The target was a bacterial outer-membrane lipoprotein carrier protein.

Target sequence: MNKPLAALFICYSSYAQANTFSQFFNAFETLSANFAQQTISESGALLNHSSGYLLFKRPQQFIWQIERPNQQTLLLNDKQLWLVDTELEQASRKDVSTIKNTPLYWLLNRGNQLQKRPEYSHTQAGIDWFVTQQKNKLSFGFVNKKLHTITLINPLNQTIVVQFNAVVLNADIAENAFKLNLPKDFDIIQ

Starting minibinder sequence: MDDFLDEVFDELQEIAEELAERAERRGGGRRGRRDYRQYQQIFFLSALIAVIILMAALFSNDSQ

Backbone model:
């Protein structure tokens, strides 16, 4: 009796947890969230902090907006990637169709060919963690089946921790939200 | 996969460095370089996280 119940409980937990990553990322046509990001040195020192929001609309319209400490925007529309620094009055524009053999070109034109997805690893302090099989350098944490945290260890062994809140799926996002309206005096780099 | 993220890292870093160079030319050498390097590092790391989210969304949309 105890072994069948324990085995069922273990199987149920693993099955329920294993689906969370795919269920979340398949659940929306639009996504919005607020974020706070920290970069932590290998020795544990806080190197920087930023905060802002993101908007995503399928198939691949995306905004990552830093509001603090500086207003910086990453915007993807169908054909162009924009990197904008508002306080520097500068923007970089990359036409994805003209940048072949780059990682961003490959992602935007062939993105569904990635075959390794993060797998459930463990639950700690109410966070369900999903990790890539390669060196645990990238982790996704879920609370109540919503994306809560991403951690990444970069090539410099710094830890980037991004925490999300106000996660909203499938709200209407205005048609012009993904249009860039730069003041005339911005320096645009191609 | 690790190689792909490293390549995205490099591509985004090149863009961030170009923005910093342009800011330096407009803002006058030392001030622009000092003030902008911290912001470009934040921007670069944020862009990497943004790409990771894009990958997750696109991968899950086509998962089998």
């Amino acid at each position: 009796m105890n072994k069948p119940l324990a085995a069922l409980f273990i199987c149920y937990s693993s099955y329920a947890q294993a689906n969370t990553f795919s269920q979340f990322f398949n659940a929306f046509e639009t996504l919005s969230a607020n974020f706070a990001q920290q970069t932590i040195s290998e020795s544990g020192a806080l190197l920087n902090h930023s905060s802002g929001y993101l908007l995503f609309k399928r198939p691949q319209q995306f905004i990552w907006q830093i509001e603090r400490p500086n207003q910086q925007t990453l915007l993807l529309n169908d054909k162009q990637l924009w990197l904008v620094d508002t306080e520097l009055e500068q923007a970089s524009r990359k036409d994805v169709s003209t940048i072949k053999n780059t990682p961003l070109y490959w992602l935007l034109n062939r993105g569904n060919q990635l075959q390794k997805r993060p797998e459930y690893s463990h639950t700690q302090a109410g966070i369900d963690w999903f990790v890539t099989q390669q060196k645990n350098k990238l982790s996704f944490g879920f609370v109540n089946k919503k994306l809560h945290t991403i951690t990444l260890i970069n090539p410099l062994n710094q830890t980037i921790v991004v925490q999300f809140n106000a996660v909203v799926l499938n709200a209407d996002i205005a048609e012009n939200a993904f249009k860039l309206n730069l003041p005339k005096d911005f320096d645009i780099i191609q | 996969m690790d190689d792909f993220l490293d390549e995205v890292f490099d591509e985004l870093q090149e863009i961030a460095e170009e923005l910093a160079e342009r800011a330096e030319r407009r803002g006058g050498g030392r001030r622009g370089r000092r003030d902008y390097r911290q912001y470009q590092q934040i921007f670069f790391l944020s862009a990497l996280i943004a790409v990771i989210i894009l990958m997750a969304a696109l991968f899950s949309n086509d998962s089998q």

All structures and outcomes here were predicted by computer, and none was tested experimentally.

The first mutant was E11T+I52L. Binder E11 had hydrogen-bonded to target T102 and the backbone of L104, while binder I52 lay against target L138, F140 and L152. The mutant was predicted to bind more weakly than the reference, the starting design. Its placement was uncertain, leaving no dependable contacts. Threonine may have been too short for glutamate's hydrogen bonds, or leucine's different branching may have fitted poorly.

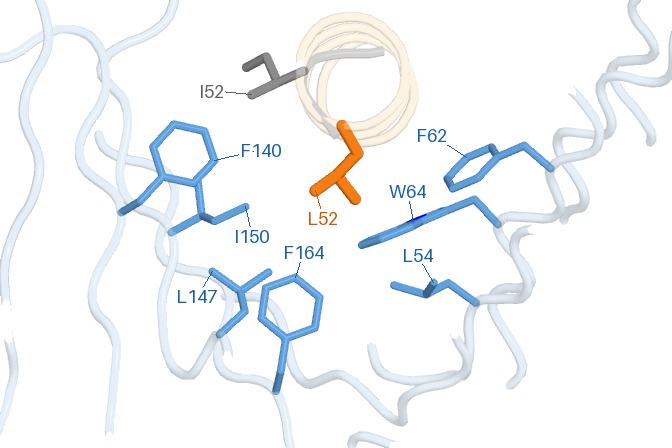
I52L, with the old side chain gray, the new one orange, and target residues including F62, W64, F140 and I150 blue. Dashes in these pictures mark polar contacts in a single prediction; the discussion ignores those that don't recur across predictions.

In M1F+L19I, binder M1 had touched target L114, and L19, in the first helix, had touched target A91 and S92. Predicted binding was essentially unchanged. F1 met target P118, T132 and L138, and I19 met target L83 and S92, so the edits probably traded comparable nonpolar contacts.

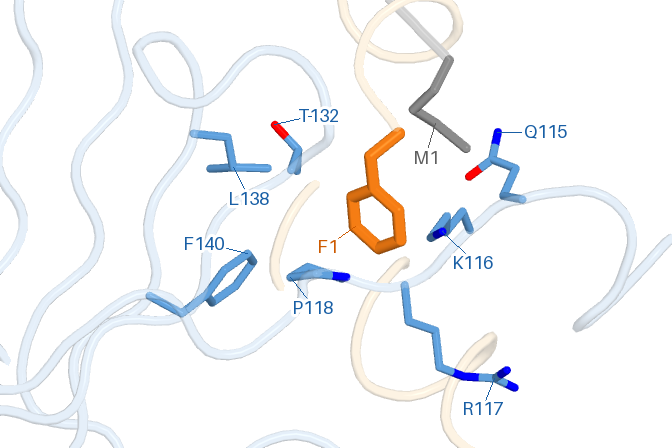
M1F near target P118, T132 and L138.

D2T+Q41N replaced binder D2, which had touched target Q134 and formed a salt bridge with K135, and binder Q41, which grazed target N48 and Q158. The predicted effect was neutral. T2 found no lasting partner and N41 only brushed target N48, suggesting that the terminal salt bridge contributed little.

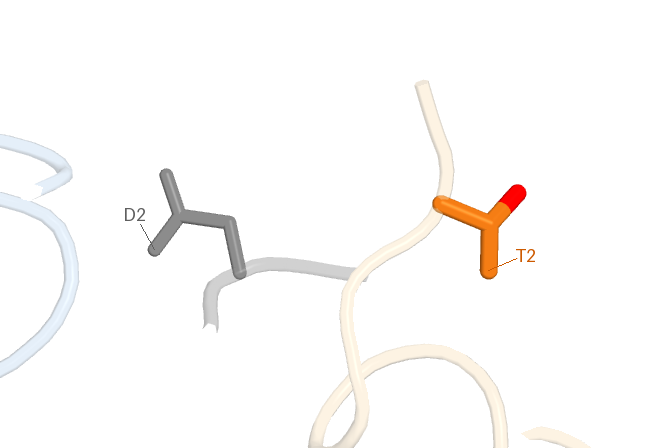
D2T, with the old binder overlaid on the new pose and no target residue near enough to draw.

Next came F4L+R26K. Binder F4 had rested on target P103. Binder R26 had hydrogen-bonded to the backbone of target L88 and E89, paired with E89's charge and touched D187. Computed binding stayed about level. L4 reached target P103, W106 and L107, while K26 merely skimmed D187. Either gains offset losses or neither site mattered much.

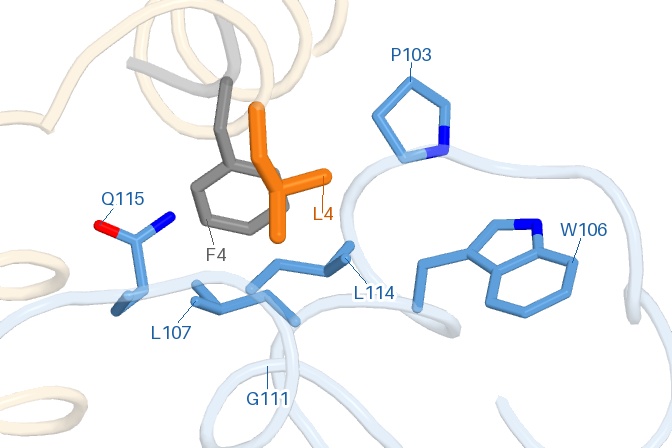
F4L beside target P103, W106 and L107.

F4Y+D62M also changed the phenylalanine on target P103, along with binder D62, a loop residue hydrogen-bonded to target N112. It made no appreciable difference to predicted binding. Y4 touched target P103, W106, L114 and Q115, and M62 lay against N112. This patch seemed to accept several large side chains.

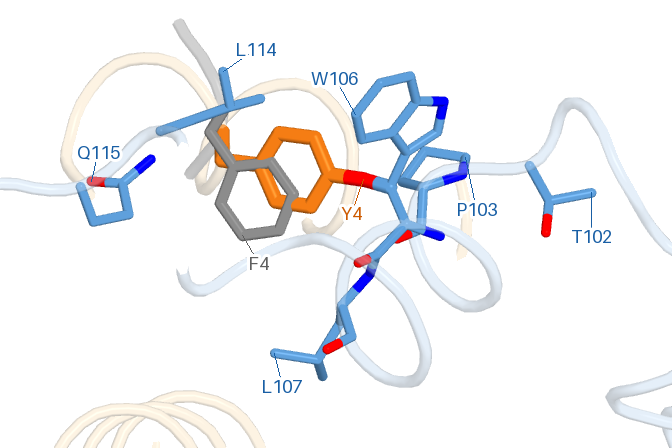
F4Y among target P103, W106, L114 and Q115.

S46T+A50D altered the second helix. Binder S46 had hydrogen-bonded to target Q37 and touched W64 and I66; binder A50 had nestled against target F62, W64 and L74. The pair was computed to be unfavorable. No reliable pose emerged. Burying a charge among nonpolar residues was a likely cost, though threonine's extra methyl could also have crowded its site.

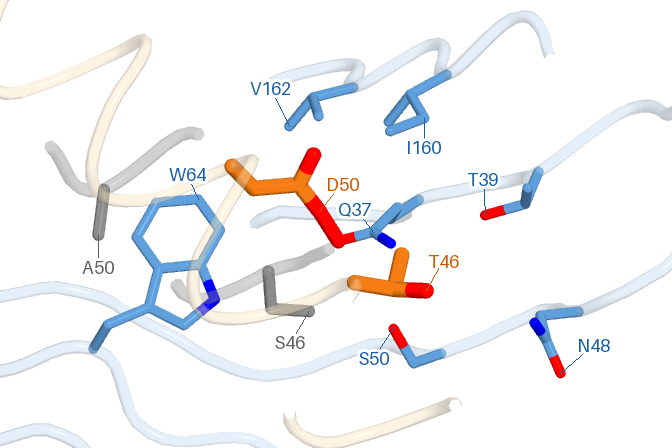
S46T+A50D with target Q37, T39, W64 and V162.

R26K+Q41K again removed the arginine bonded to target L88 and E89, and the glutamine at the fringe of target N48 and Q158. The mutant was predicted to bind about as well as the reference. K26 formed a salt bridge with target D187, and K41 had no persistent contact. Both positions appeared forgiving.

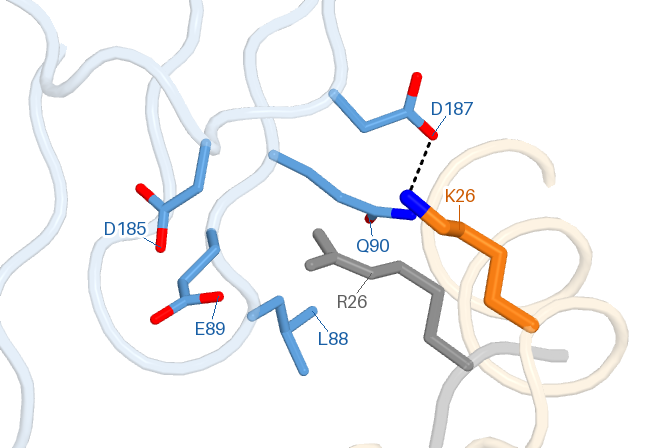
R26K near target L88, E89 and D187.

F4V+S46Y changed the binder residue on target P103 and the serine beside target Q37, W64 and I66. These edits were predicted to diminish binding. The model could not place the mutant with confidence. Both replacements for S46 so far had added bulk, hinting at a cramped site, although valine might also have covered too little surface at position 4.

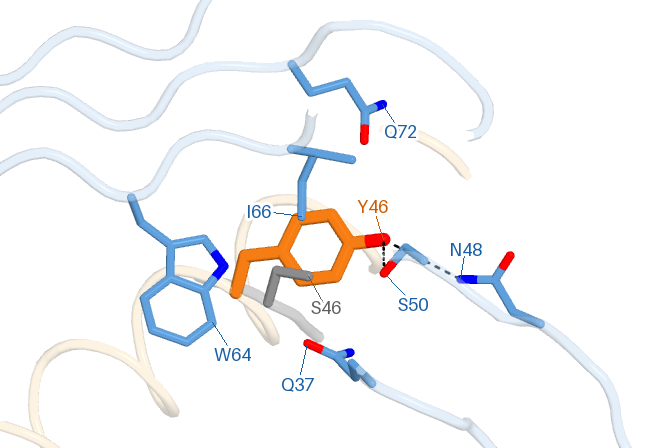
S46Y with target Q37, W64, I66 and Q72.

In V8L+R26P, binder V8 had touched target P103, and R26 had its polar links to target L88 and E89. Predicted binding hardly moved. L8 touched target P103 and L104, while P26 lost steady contact. Proline's tolerance here suggested that the arginine's bonds were dispensable and that the end of the first helix could be disturbed.

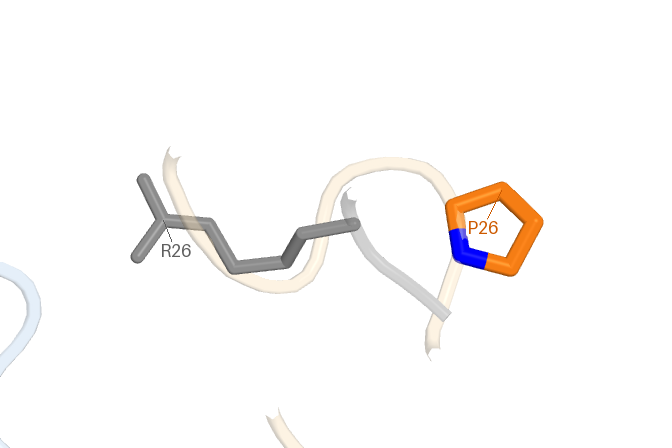
R26P, with the old binder overlaid on the new pose and no target residue within drawing range.

V8E+Y36L replaced the valine on target P103 and binder Y36, which had leaned on target L88. The predicted effect was strongly negative. With no trustworthy pose, contacts could not explain it. Since leucine had been accepted at position 8, a charge against that nonpolar patch was a plausible cause, but losing the tyrosine could not be excluded.

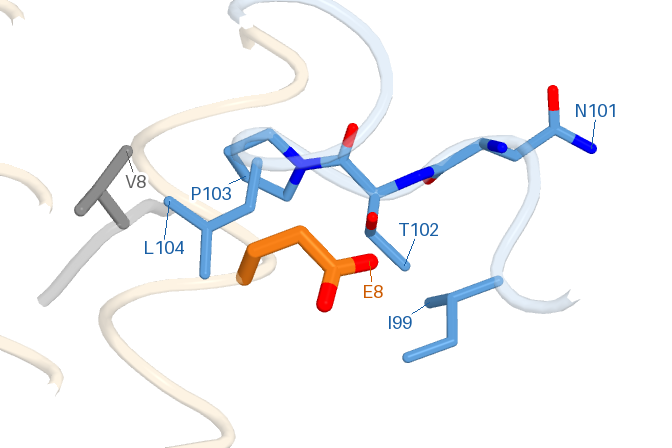
V8E overlaid on the earlier design's pose, near target T102, P103 and L104.

A50P+S60A edited the alanine against target F62, W64 and L74, and binder S60, which lightly brushed target F21, S22, F25 and N26. Weaker binding was predicted. The pose was again doubtful. Proline lacks the backbone NH needed for helical hydrogen bonding, so it may have distorted the middle of the second helix.

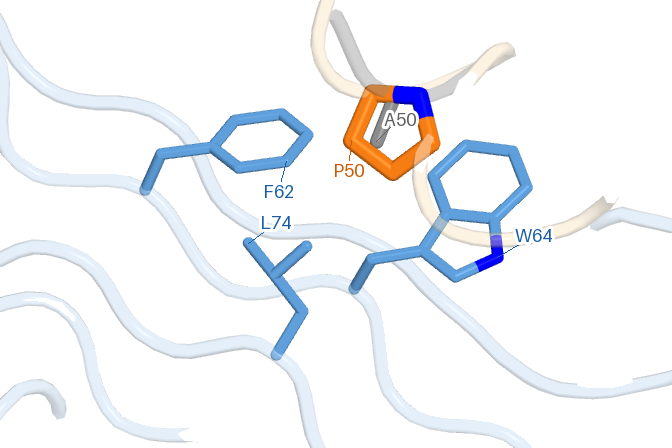
A50P facing target F62, W64 and L74.

A50M+I52D changed that same alanine and the isoleucine against target L138, F140 and L152. This combination was computed to be unfavorable, and it yielded no dependable placement. Methionine may have overfilled its space, and aspartate would have brought charge to an oily surface. Every mutant at 50 or 52 had lost ground, though always with a second edit present.

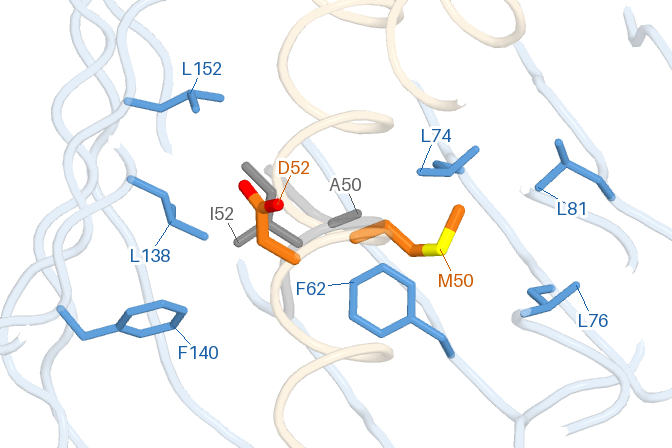
A50M+I52D with target F62, L74, L138, F140 and L152.

L45D+I49A replaced binder L45, which had touched target T39 and I160, and binder I49, which had touched target W64, L152, I160 and V162. The mutant was predicted to bind much more tightly, and it became the reference. D45 hydrogen-bonded to target T39 and N154 while still touching I160; A49 retained only W64. Elsewhere, binder F9 gained target L152 and binder L19 gained target Q90. Unlike the aspartates tried at 50 and 52, this one replaced a residue beside a polar side chain that could bond with it. That, or relief of crowding at 49, might explain the gain, but neither edit was tried alone.

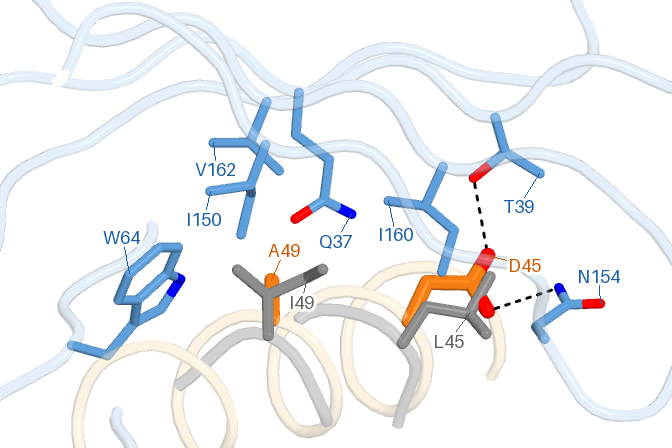
L45D+I49A among target T39, W64, N154 and I160.

E7K+A23F was built on this new reference, where binder E7 touched target P103 and binder A23 scarcely reached target Q90. Computed binding was much the same. K7 kept the P103 contact and F23 met target L88. Neither the reversed charge nor the added ring seemed important at these sites.

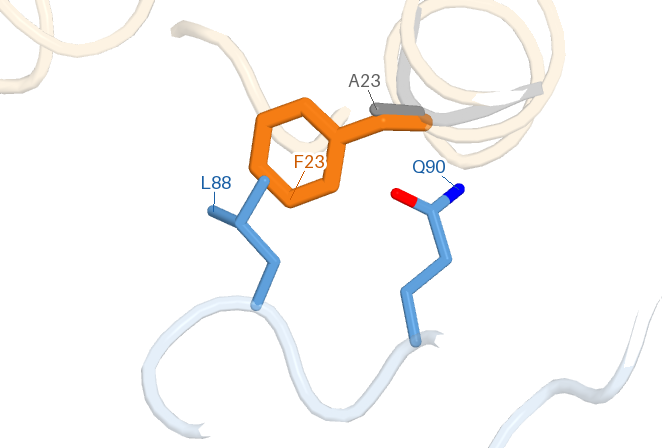
A23F beside target L88 and Q90.

L19A+I53V shortened binder L19, which touched target L83, Q90 and S92, and binder I53, which touched target F62, W64, I150 and F164. The edits were predicted to boost binding, and both were kept. A19 preserved the backbone hydrogen bond to target Q90, V53 touched only W64, and binder F59 gained target G111. The shrinking contacts did not explain the improvement; perhaps smaller side chains let the helices settle more comfortably.

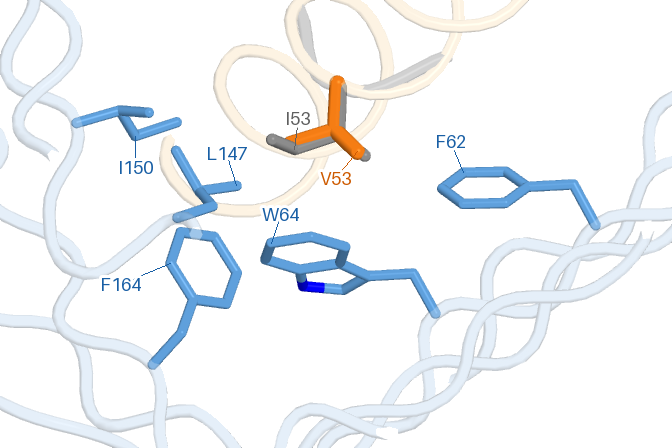
I53V with target F62, W64, I150 and F164.

The best design overall was therefore L19A+L45D+I49A+I53V, predicted to bind far more tightly than the start, with a confidently modelled interface.

Final sequence: MDDFLDEVFDELQEIAEEAAERAERRGGGRRGRRDYRQYQQIFFDSALAAVIVLMAALFSNDSQ

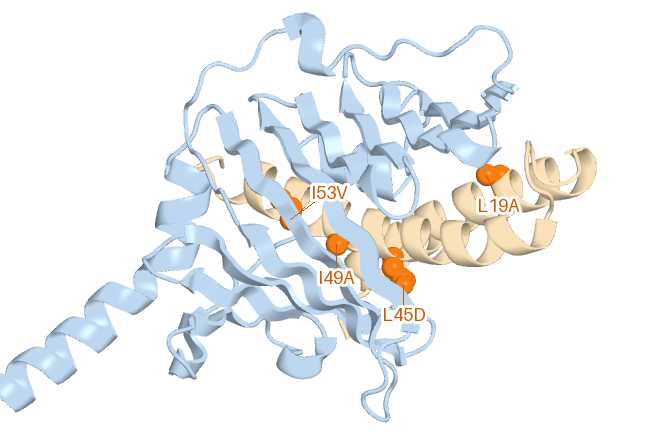
The final complex, with the target pale blue, the binder pale orange and the changed side chains as orange spheres.

Taken together, the predictions favored a second helix that fitted the target's nonpolar lining without overfilling it, although paired edits left individual contributions uncertain. Facing target W64, that meant small binder residues: alanine at 49 and 50, and valine at 53. Binder I52 covered target L138 and F140, while the untested F43, L54, A56 and A57 supplied further nonpolar contact. Polar groups were favored where they had partners, with binder D45 bonding to target T39 and N154, and binder S46 to target Q37 and W64.

On the first helix, the predictions favored nonpolar or aromatic side chains at 4 and 8 against target P103, glutamate at 11 for the backbone of target L104, and alanine at 19. Binder positions 1, 2, 7, 23, 26, 41 and 62 tolerated the changes tried. The predictions argued against charge at 8, 50 or 52, added bulk at 46 or 50, and proline in the middle of the second helix, and they counseled caution in replacing binder E11, Y36 or I52.